# A nanobody interface with a CdiI immunity protein

The target is a CdiI immunity protein domain-containing protein.

Target sequence: MGASIFFRRDETIEKPEDRLTSAFIHSSYWDALGDLLDAVFLPDYPQLHEIIKSEEGEYLKFYSFIELDKADFNHAVKLIRDYIAKQQNPTKWQQMANVVWEDVAKPYIIQDKRYQPD

Starting nanobody, numbered sequentially like the target: DVQLVESGGGLVQAGGSLRLSCAASGFNYSDLMMYWGRQAPGKGREWVSDIDPAGSYGYYASSVKGRFTISRDNAKNTLYLQMNNLKPEDTALYYCVKVYLVGNKVKVVWGQGTQVTVSS

Predicted complex (target, then binder):
Amino acid sequence: MGASIFFRRDETIEKPEDRLTSAFIHSSYWDALGDLLDAVFLPDYPQLHEIIKSEEGEYLKFYSFIELDKADFNHAVKLIRDYIAKQQNPTKWQQMANVVWEDVAKPYIIQDKRYQPD
Amino acid sequence: DVQLVESGGGLVQAGGSLRLSCAASGFNYSDLMMYWGRQAPGKGREWVSDIDPAGSYGYYASSVKGRFTISRDNAKNTLYLQMNNLKPEDTALYYCVKVYLVGNKVKVVWGQGTQVTVSS
């Protein structure tokens, strides 16, 4: 069962088929990432949570980083990165989420025009 | 505006087949995904299947995997669902959904649906 993560389209790439703004992942990894997003955002940043993990997206099996403005985008990325870095002895479930973030999401994140490494 | 119109539903006996179509009309923006969903009487909406914009990979709910096949014809702006070995529990209103971009906004449009009724 497949599920998706959406990122902003890079309009500078000439061929539309090369402007992939979506990553498709196994549903168990998508669920694990969803639990990470809950842990990171629900306590103090429900507004970011609702944009990334929307009710429609949960039903349609997508998370989205598209609609975050530049400040919120970089804040969300930092919060996720810092949360993962603080994990001690991550569970198998947490490791699955971390793999999705590092190996699937981060390549799109670092190429995003909003991205500001700090 | 994008509009979605489903067709191909009907009454069929258990074990039978149907092919649903979802025609997209209006200005066609870049899409992110297209989906089939269903709603059985007295129940909430259920995700059935989805497909990427290129039509390369279809994904399915476990209840339909191996029996249903999603496909798309981008030249016709049409999404299909081939439903084989239908069961009474497949009885539902079937609708398509398109997720697409307008600028930096994610838009979702829902079809009105086509009824599928599977008799025993």
């Amino acid at each position: 069962m497949g599920a998706s993560i959406f990122f902003r389209r890079d309009e500078t790439i000439e061929k539309p088929e090369d402007r992939l703004t979506s990553a498709f992942i196994h549903s168990s990894y998508w669920d694990a990432l969803g639990d990470l997003l809950d842990a990171v955002f629900l306590p103090d940043y429900p507004q970011l949570h609702e944009i990334i993990k929307s009710e429609e997206g949960e039903y349609l099996k997508f998370y989205s980083f598209i609609e975050l403005d530049k400040a919120d985008f970089n804040h969300a990325v930092k919060l996720i990165r810092d949360y993962i870095a603080k994990q001690q002895n991550p569970t198998k479930w947490q490791q699955m989420a971390n793999v999705v973030w590092e190996d699937v999401a981060k390549p799109y994140i670092i190429q995003d025009k909003r991205y500001q490494p700090d | 505006d994008v509009q979605l119109v489903e067709s191909g539903g009907g009454l069929v006996q258990a074990g039978g087949s149907l092919r649903l179509s979802c025609a997209a009309s209006g200005f066609n923006y870049s899409d992110l995904m297209m989906y089939w969903g269903r709603q059985a009487p007295g129940k909430g909406r259920e995700w059935v299947s989805d497909i990427d914009p290129a039509g390369s990979y279809g994904y399915y709910a476990s209840s339909v995997k191996g029996r249903f096949t999603i496909s798309r014809d981008n030249a016709k702006n049409t999404l299909y669902l081939q439903m084989n070995n239908l069961k009474p529990e497949d009885t539902a209103l079937y609708y398509c959904v398109k997720v697409y971009l307008v600028g930096n906004k994610v838009k979702v449009v829902w079809g009105q649906g086509t009824q599928v009724t599977v008799s025993s």

All structures and binding changes described here are computational predictions, not measurements.

## Target F24 and L60, and the loop at R9

The first mutant combines D52G in CDR2 with V97Y in CDR3. With both installed, the binder is predicted to be far inferior to the starting design, which remains the incumbent. Originally, binder D52 rests against target F24, and binder V97 against target L60. Glycine removes one side chain while tyrosine may crowd the site of the other, but the mutant cannot be placed reliably on the target, so neither explanation can be checked.

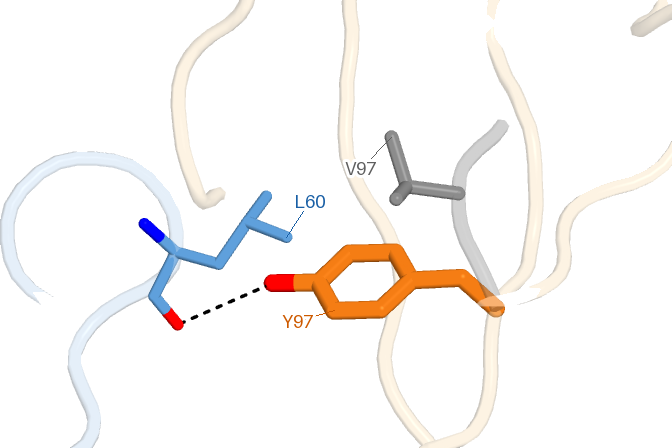
V97Y beside target L60, with the old side chain gray, the new one orange and target residues blue. These views use one predicted model apiece and draw its polar contacts as dashes; the description keeps to bonds found in a majority of the models.

The next substitution is S30I in CDR1, and the prediction is that it strengthens binding. Serine only grazes target R9, whereas isoleucine settles against it, plausibly using the nonpolar stem of the arginine. Binder R45 loses its contact with target Y59, yet the balance is favorable, and the S30I mutant becomes the incumbent.

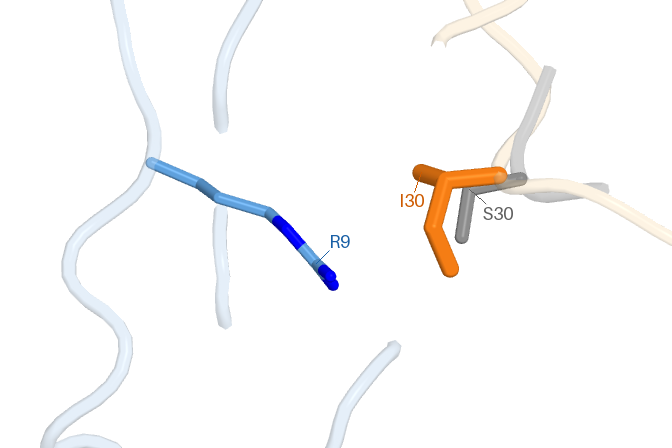
S30I beside target R9.

The Y29F, G58I form of the incumbent is modelled to grip the target far less tightly. Neither position holds a lasting target contact before or after. Elsewhere, binder I30 and L32 leave target R9 and F6, and binder Y35 loses its hydrogen bond to the backbone of target L60. New contacts with target M1, L20 and F24 do not compensate. The effect appears indirect, perhaps through loop shape, and cannot be assigned to either substitution.

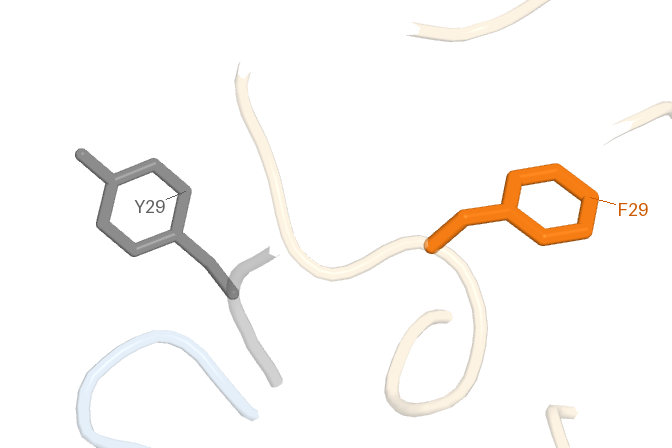
Y29F, with the old binder laid onto the new pose and no target residue near enough to draw.

## CDR3 along target E56 to E67

With V99W and V106K installed, the binder is expected to prove far inferior. In the incumbent, V99 lies against target F6 and F62, while V106 meets target F62, I66 and E67 and makes a backbone hydrogen bond to E67. No dependable complex emerges for the mutant. A bulky indole and a charged lysine are both plausible misfits on this largely nonpolar surface.

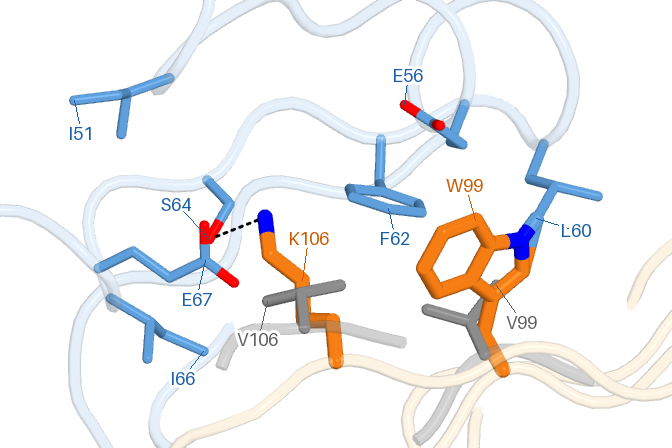
V106K and V99W among target residues including L60, F62, I66 and E67.

For M33L with V108Y, the prediction is that binding weakens greatly. Binder M33 touches target F6 and F24, but leucine keeps only F24. Tyrosine at 108 retains the valine's contacts with target E56 and L60, and binder R45 gains a hydrogen bond to target Y59. The lost F6 contact may matter, although the contacts alone do not explain so large a decline.

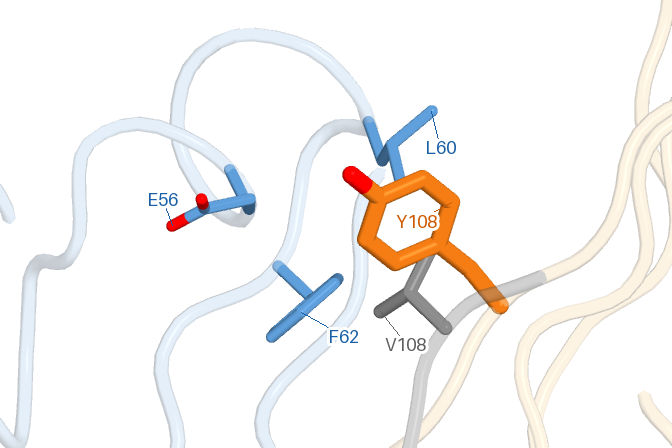
V108Y beside target E56, L60 and F62.

## CDR2 and target F24

The D52S, A54S form is computed to hold the target less tightly. Binder D52 leans on target F24, and the shorter serine no longer maintains that contact. Position 54 has no persistent partner as either alanine or serine. Reduced coverage of the aromatic ring is a reasonable explanation, though the two substitutions are not separated.

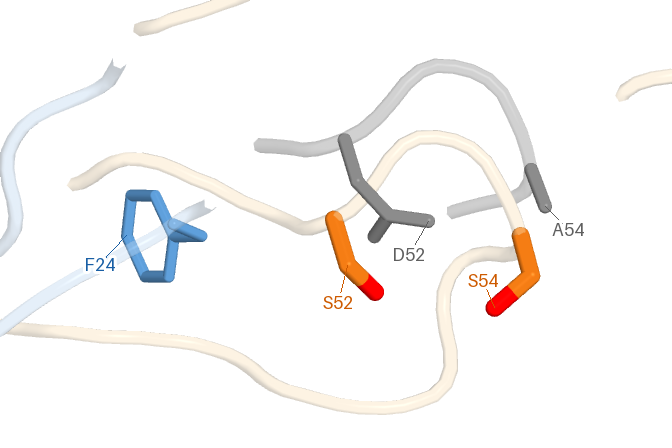
D52S and A54S near target F24.

With Y59H and V108H installed, the binder is predicted to be inferior. Binder Y59 contacts target G2, while its replacement meets target F24 instead. Histidine at 108 still touches target E56 and L60. Like tyrosine before it, this polar ring may suit the site less well than a compact valine, but the change at 59 could also be responsible.

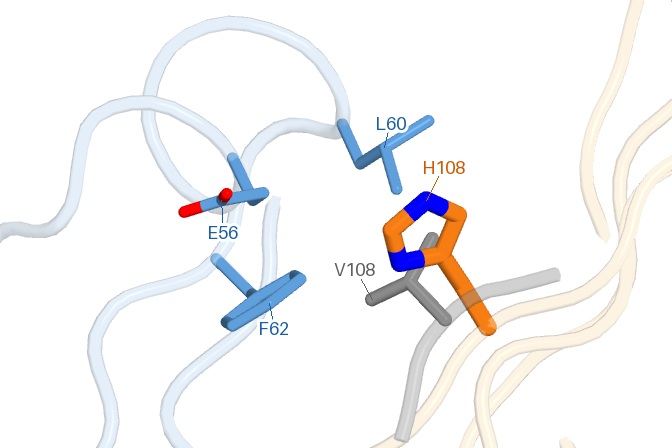
V108H beside target E56, L60 and F62.

## CDR1 against target F6 and L60

For Y35I alone, the expectation is that binding stays about the same. Binder Y35 lies against target L60 and hydrogen-bonds to its backbone, whereas isoleucine only brushes that residue. Binder M33 also leaves target F24, while framework residues R45 and Y95 engage target Y59, the latter through a hydrogen bond. These gains may offset the losses, so the Y35 hydrogen bond appears dispensable here. The incumbent keeps tyrosine.

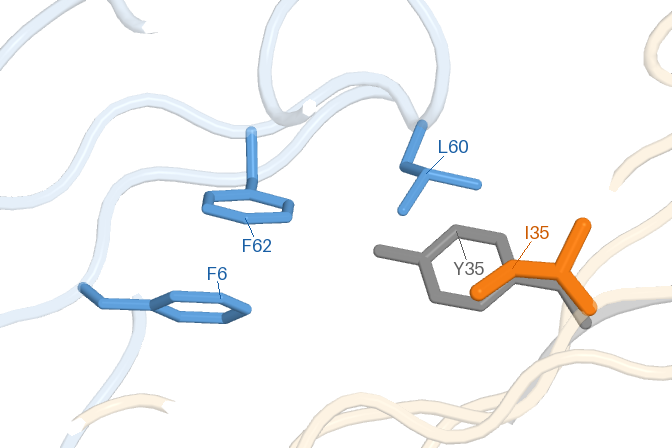
Y35I near target F6, L60 and F62.

The M33Y, Y35W form is modelled to grip far less tightly. Position 33 still contacts target F6 and F24, and position 35 still contacts target L60, though without the hydrogen bond. Binder K105 even gains a salt bridge to target E67. Since Y35I gives up the same hydrogen bond at little cost, crowding by two enlarged neighbors is a likelier explanation.

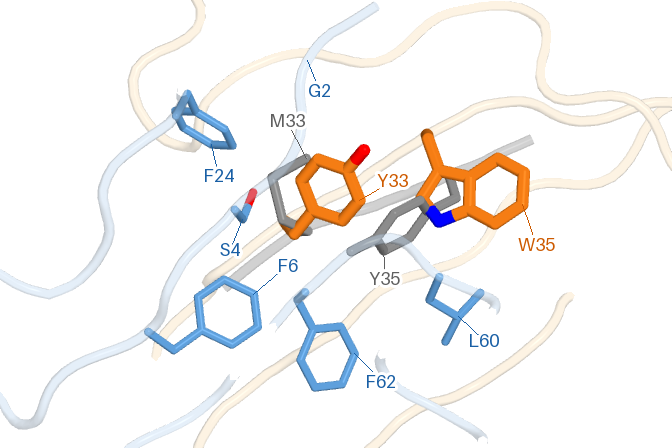
M33Y and Y35W among target residues including F6, F24, L60 and F62.

With L32Y and V99I installed, the binder is expected to be far inferior. Both original side chains bear on target F6, and V99 also reaches target F62. Enlarging them together may overfill the space around F6, but the mutant's placement is too uncertain to reveal new contacts.

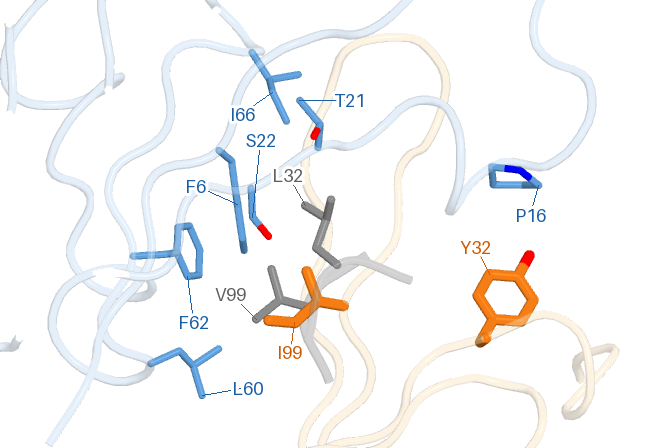
V99I and L32Y among target residues including F6, T21, S22 and F62.

## Target R8 and the aromatic pair F6 and F62

The next mutant pairs V99A with L101R, and the prediction is that binding strengthens. Alanine keeps the contact with target F6 but gives up F62. Arginine preserves the leucine's contact with target I66, extends along target R8 and forms a salt bridge with target E11. Binder N104 also gains a hydrogen bond to R8, and binder L32 reaches I66. These additions seem to outweigh the repulsion between neighboring arginines, although neither substitution is tested alone. Both join S30I in the incumbent.

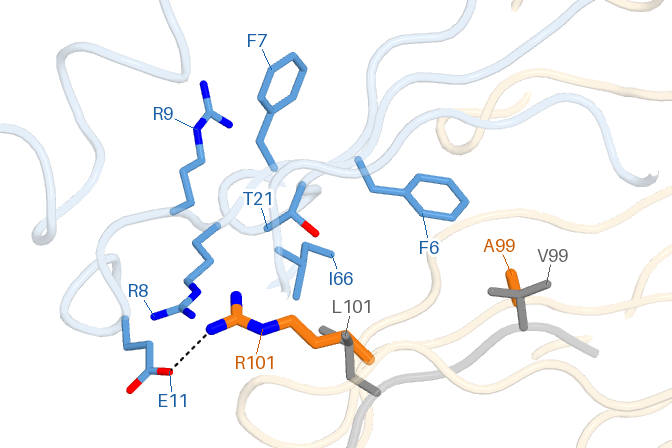
L101R and V99A among target residues including F6, R8, E11 and I66.

The G58I, A99V form of this incumbent is computed to grip more tightly. Restoring valine recovers target F62 alongside F6, consistent with better filling of the space by the two rings. Position 58 still makes no sustained target contact, but its neighbor Y57 now meets target F24, and binder Y35 meets target M1. Some contacts lapse, including that of binder M33 with target F6. The credit cannot be divided, and both substitutions are carried forward.

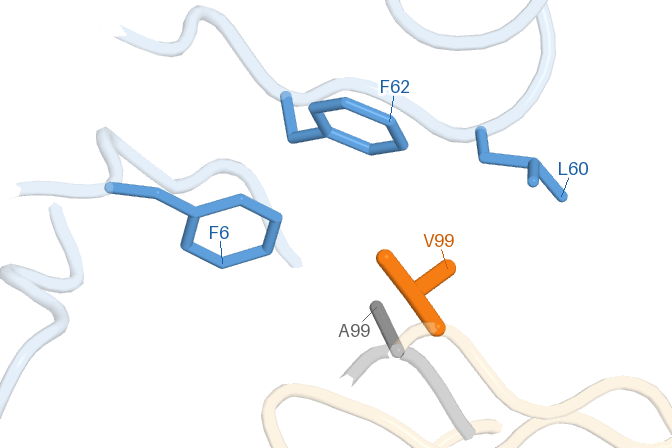
A99V beside target F6, L60 and F62.

## The CDR1 loop and its neighbors

With L32W and Y35L installed, the binder is predicted to prove far inferior. Position 32 trades its contact with target F6 for a glancing approach to target E17. Position 35 loses target M1 and L60, hydrogen bond included, and the whole binder shifts, breaking the bond from its D50 to the backbone of target G2. Tryptophan may be too large for the leucine's place, though Y35L may contribute.

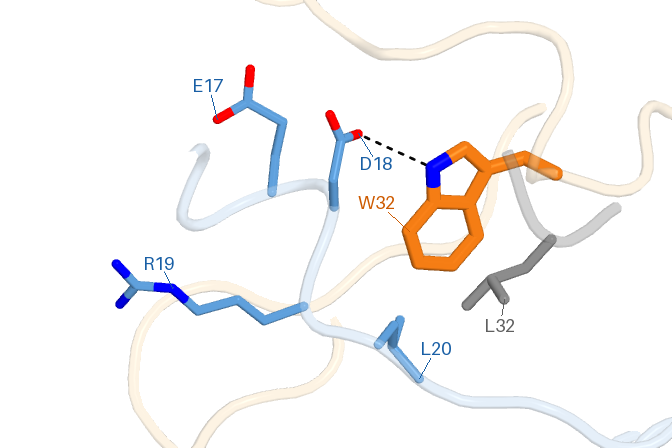
L32W near target E17, D18, R19 and L20, with the old binder laid onto the new pose.

When L32W is paired with V99G, the expectation is that binding weakens greatly. The incumbent's L32 and V99 both contact target F6, and the mutant yields no trustworthy bound arrangement. Glycine removes nonpolar surface and may loosen CDR3, and any room it frees does not appear to rescue the tryptophan.

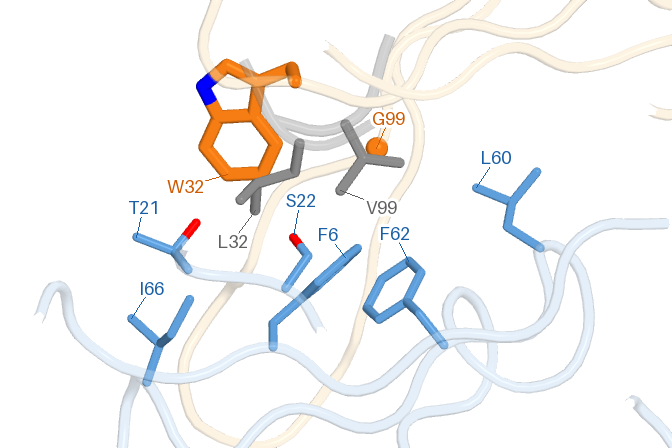
L32W and V99G near target F6, F62 and I66, with the mutant laid onto the earlier design's pose.

The Y29F, D31S form is modelled to hold the target far less tightly. Neither position has a stable target partner in either form, yet the binder moves. Its L32 leaves target F6, and its Y35 loses target M1 and the hydrogen bond to L60, while framework W110 gains contacts with target E56 and L60. Both mutants containing Y29F disturb L32 and Y35, suggesting that the tyrosine hydroxyl helps organize CDR1, although Y29F is never isolated.

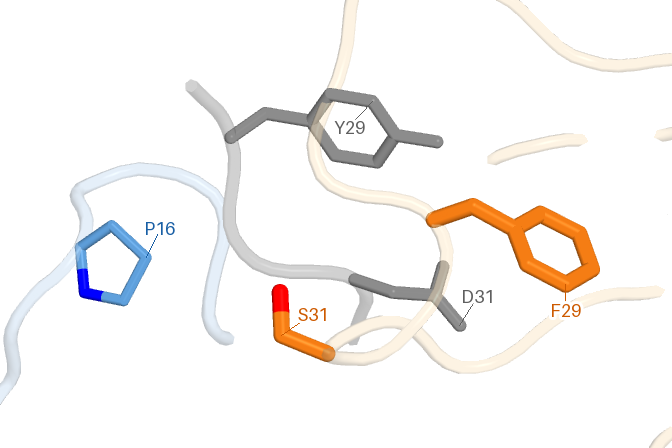
D31S and Y29F near target P16, with the old binder laid onto the new pose.

## Around the ring of target F24

With M33L installed alone, the binder is predicted to be inferior. Methionine sits against target F24, whereas leucine only skims target F6, F24 and L60. Binder Y35 loses its hydrogen bond to L60 and binder V97 its contact there, and a salt bridge from binder R101 to target E11 does not make up the difference. The flexible, unbranched methionine probably fits where a branched side chain of similar size cannot.

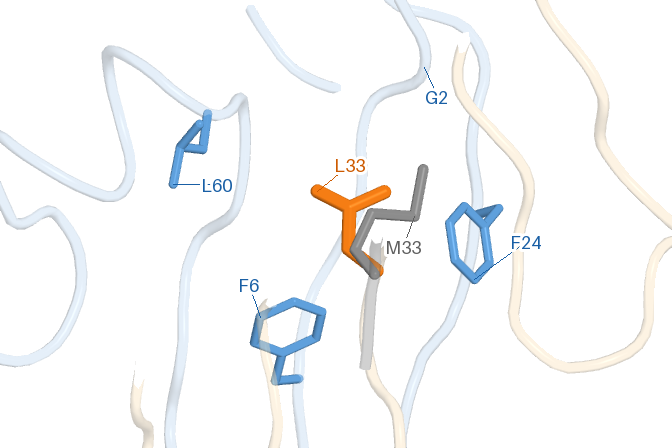
M33L among target G2, F6, F24 and L60.

For Y57N, the prediction is that binding is essentially unchanged. Both side chains contact target F24, which suggests that this position does not need an aromatic ring. The incumbent retains tyrosine.

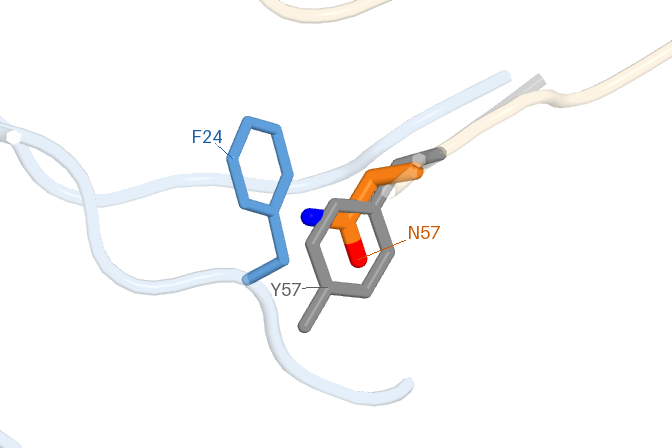
Y57N beside target F24.

## The interface as a whole

The best design in the series carries S30I, G58I and L101R, with the original valine at 99. It is predicted to bind far better than the start, and its interface is modelled with confidence.

Final sequence: DVQLVESGGGLVQAGGSLRLSCAASGFNYIDLMMYWGRQAPGKGREWVSDIDPAGSYIYYASSVKGRFTISRDNAKNTLYLQMNNLKPEDTALYYCVKVYRVGNKVKVVWGQGTQVTVSS

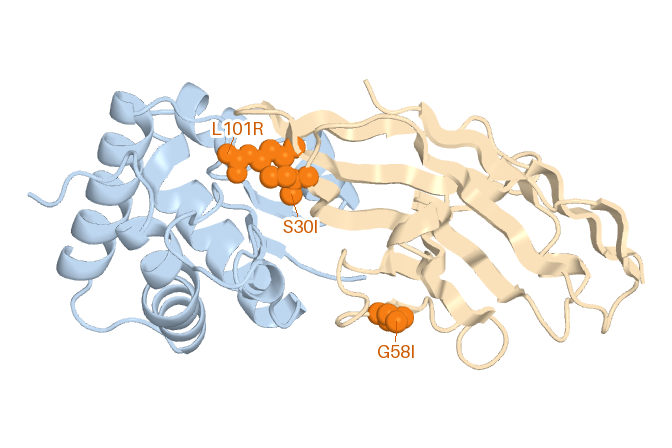
The final complex, with the target pale blue, the binder pale orange and the side chains that differ from the start as orange spheres.

The predictions favor modestly sized nonpolar side chains over the target's hydrophobic surface. Binder L32 and V99 cover target F6, with V99 also reaching F62. Binder V97 and V108 meet target L60, and binder V106 lies along target F62, I66 and E67. At target F24, binder position 33 prefers methionine to leucine, and D52 appears worth keeping.

Around this center, the predictions favor isoleucine at binder position 30 against target R9. On the evidence of paired substitutions, they also support isoleucine at 58 and arginine at 101. That arginine contacts target R8 and I66, although its salt bridge to E11 is absent from the final model. Binder position 35 tolerates isoleucine, and 57 tolerates asparagine.

The changes to avoid, mostly inferred from pairs, are added bulk at binder positions 32, 33, 97, 99 and 108, glycine at 99, a charge at 106, and loss of the Y29 hydroxyl. Overall, the predictions favor a close aliphatic fit at the center, longer side chains toward target R8 and R9, and a CDR1 loop that keeps its shape.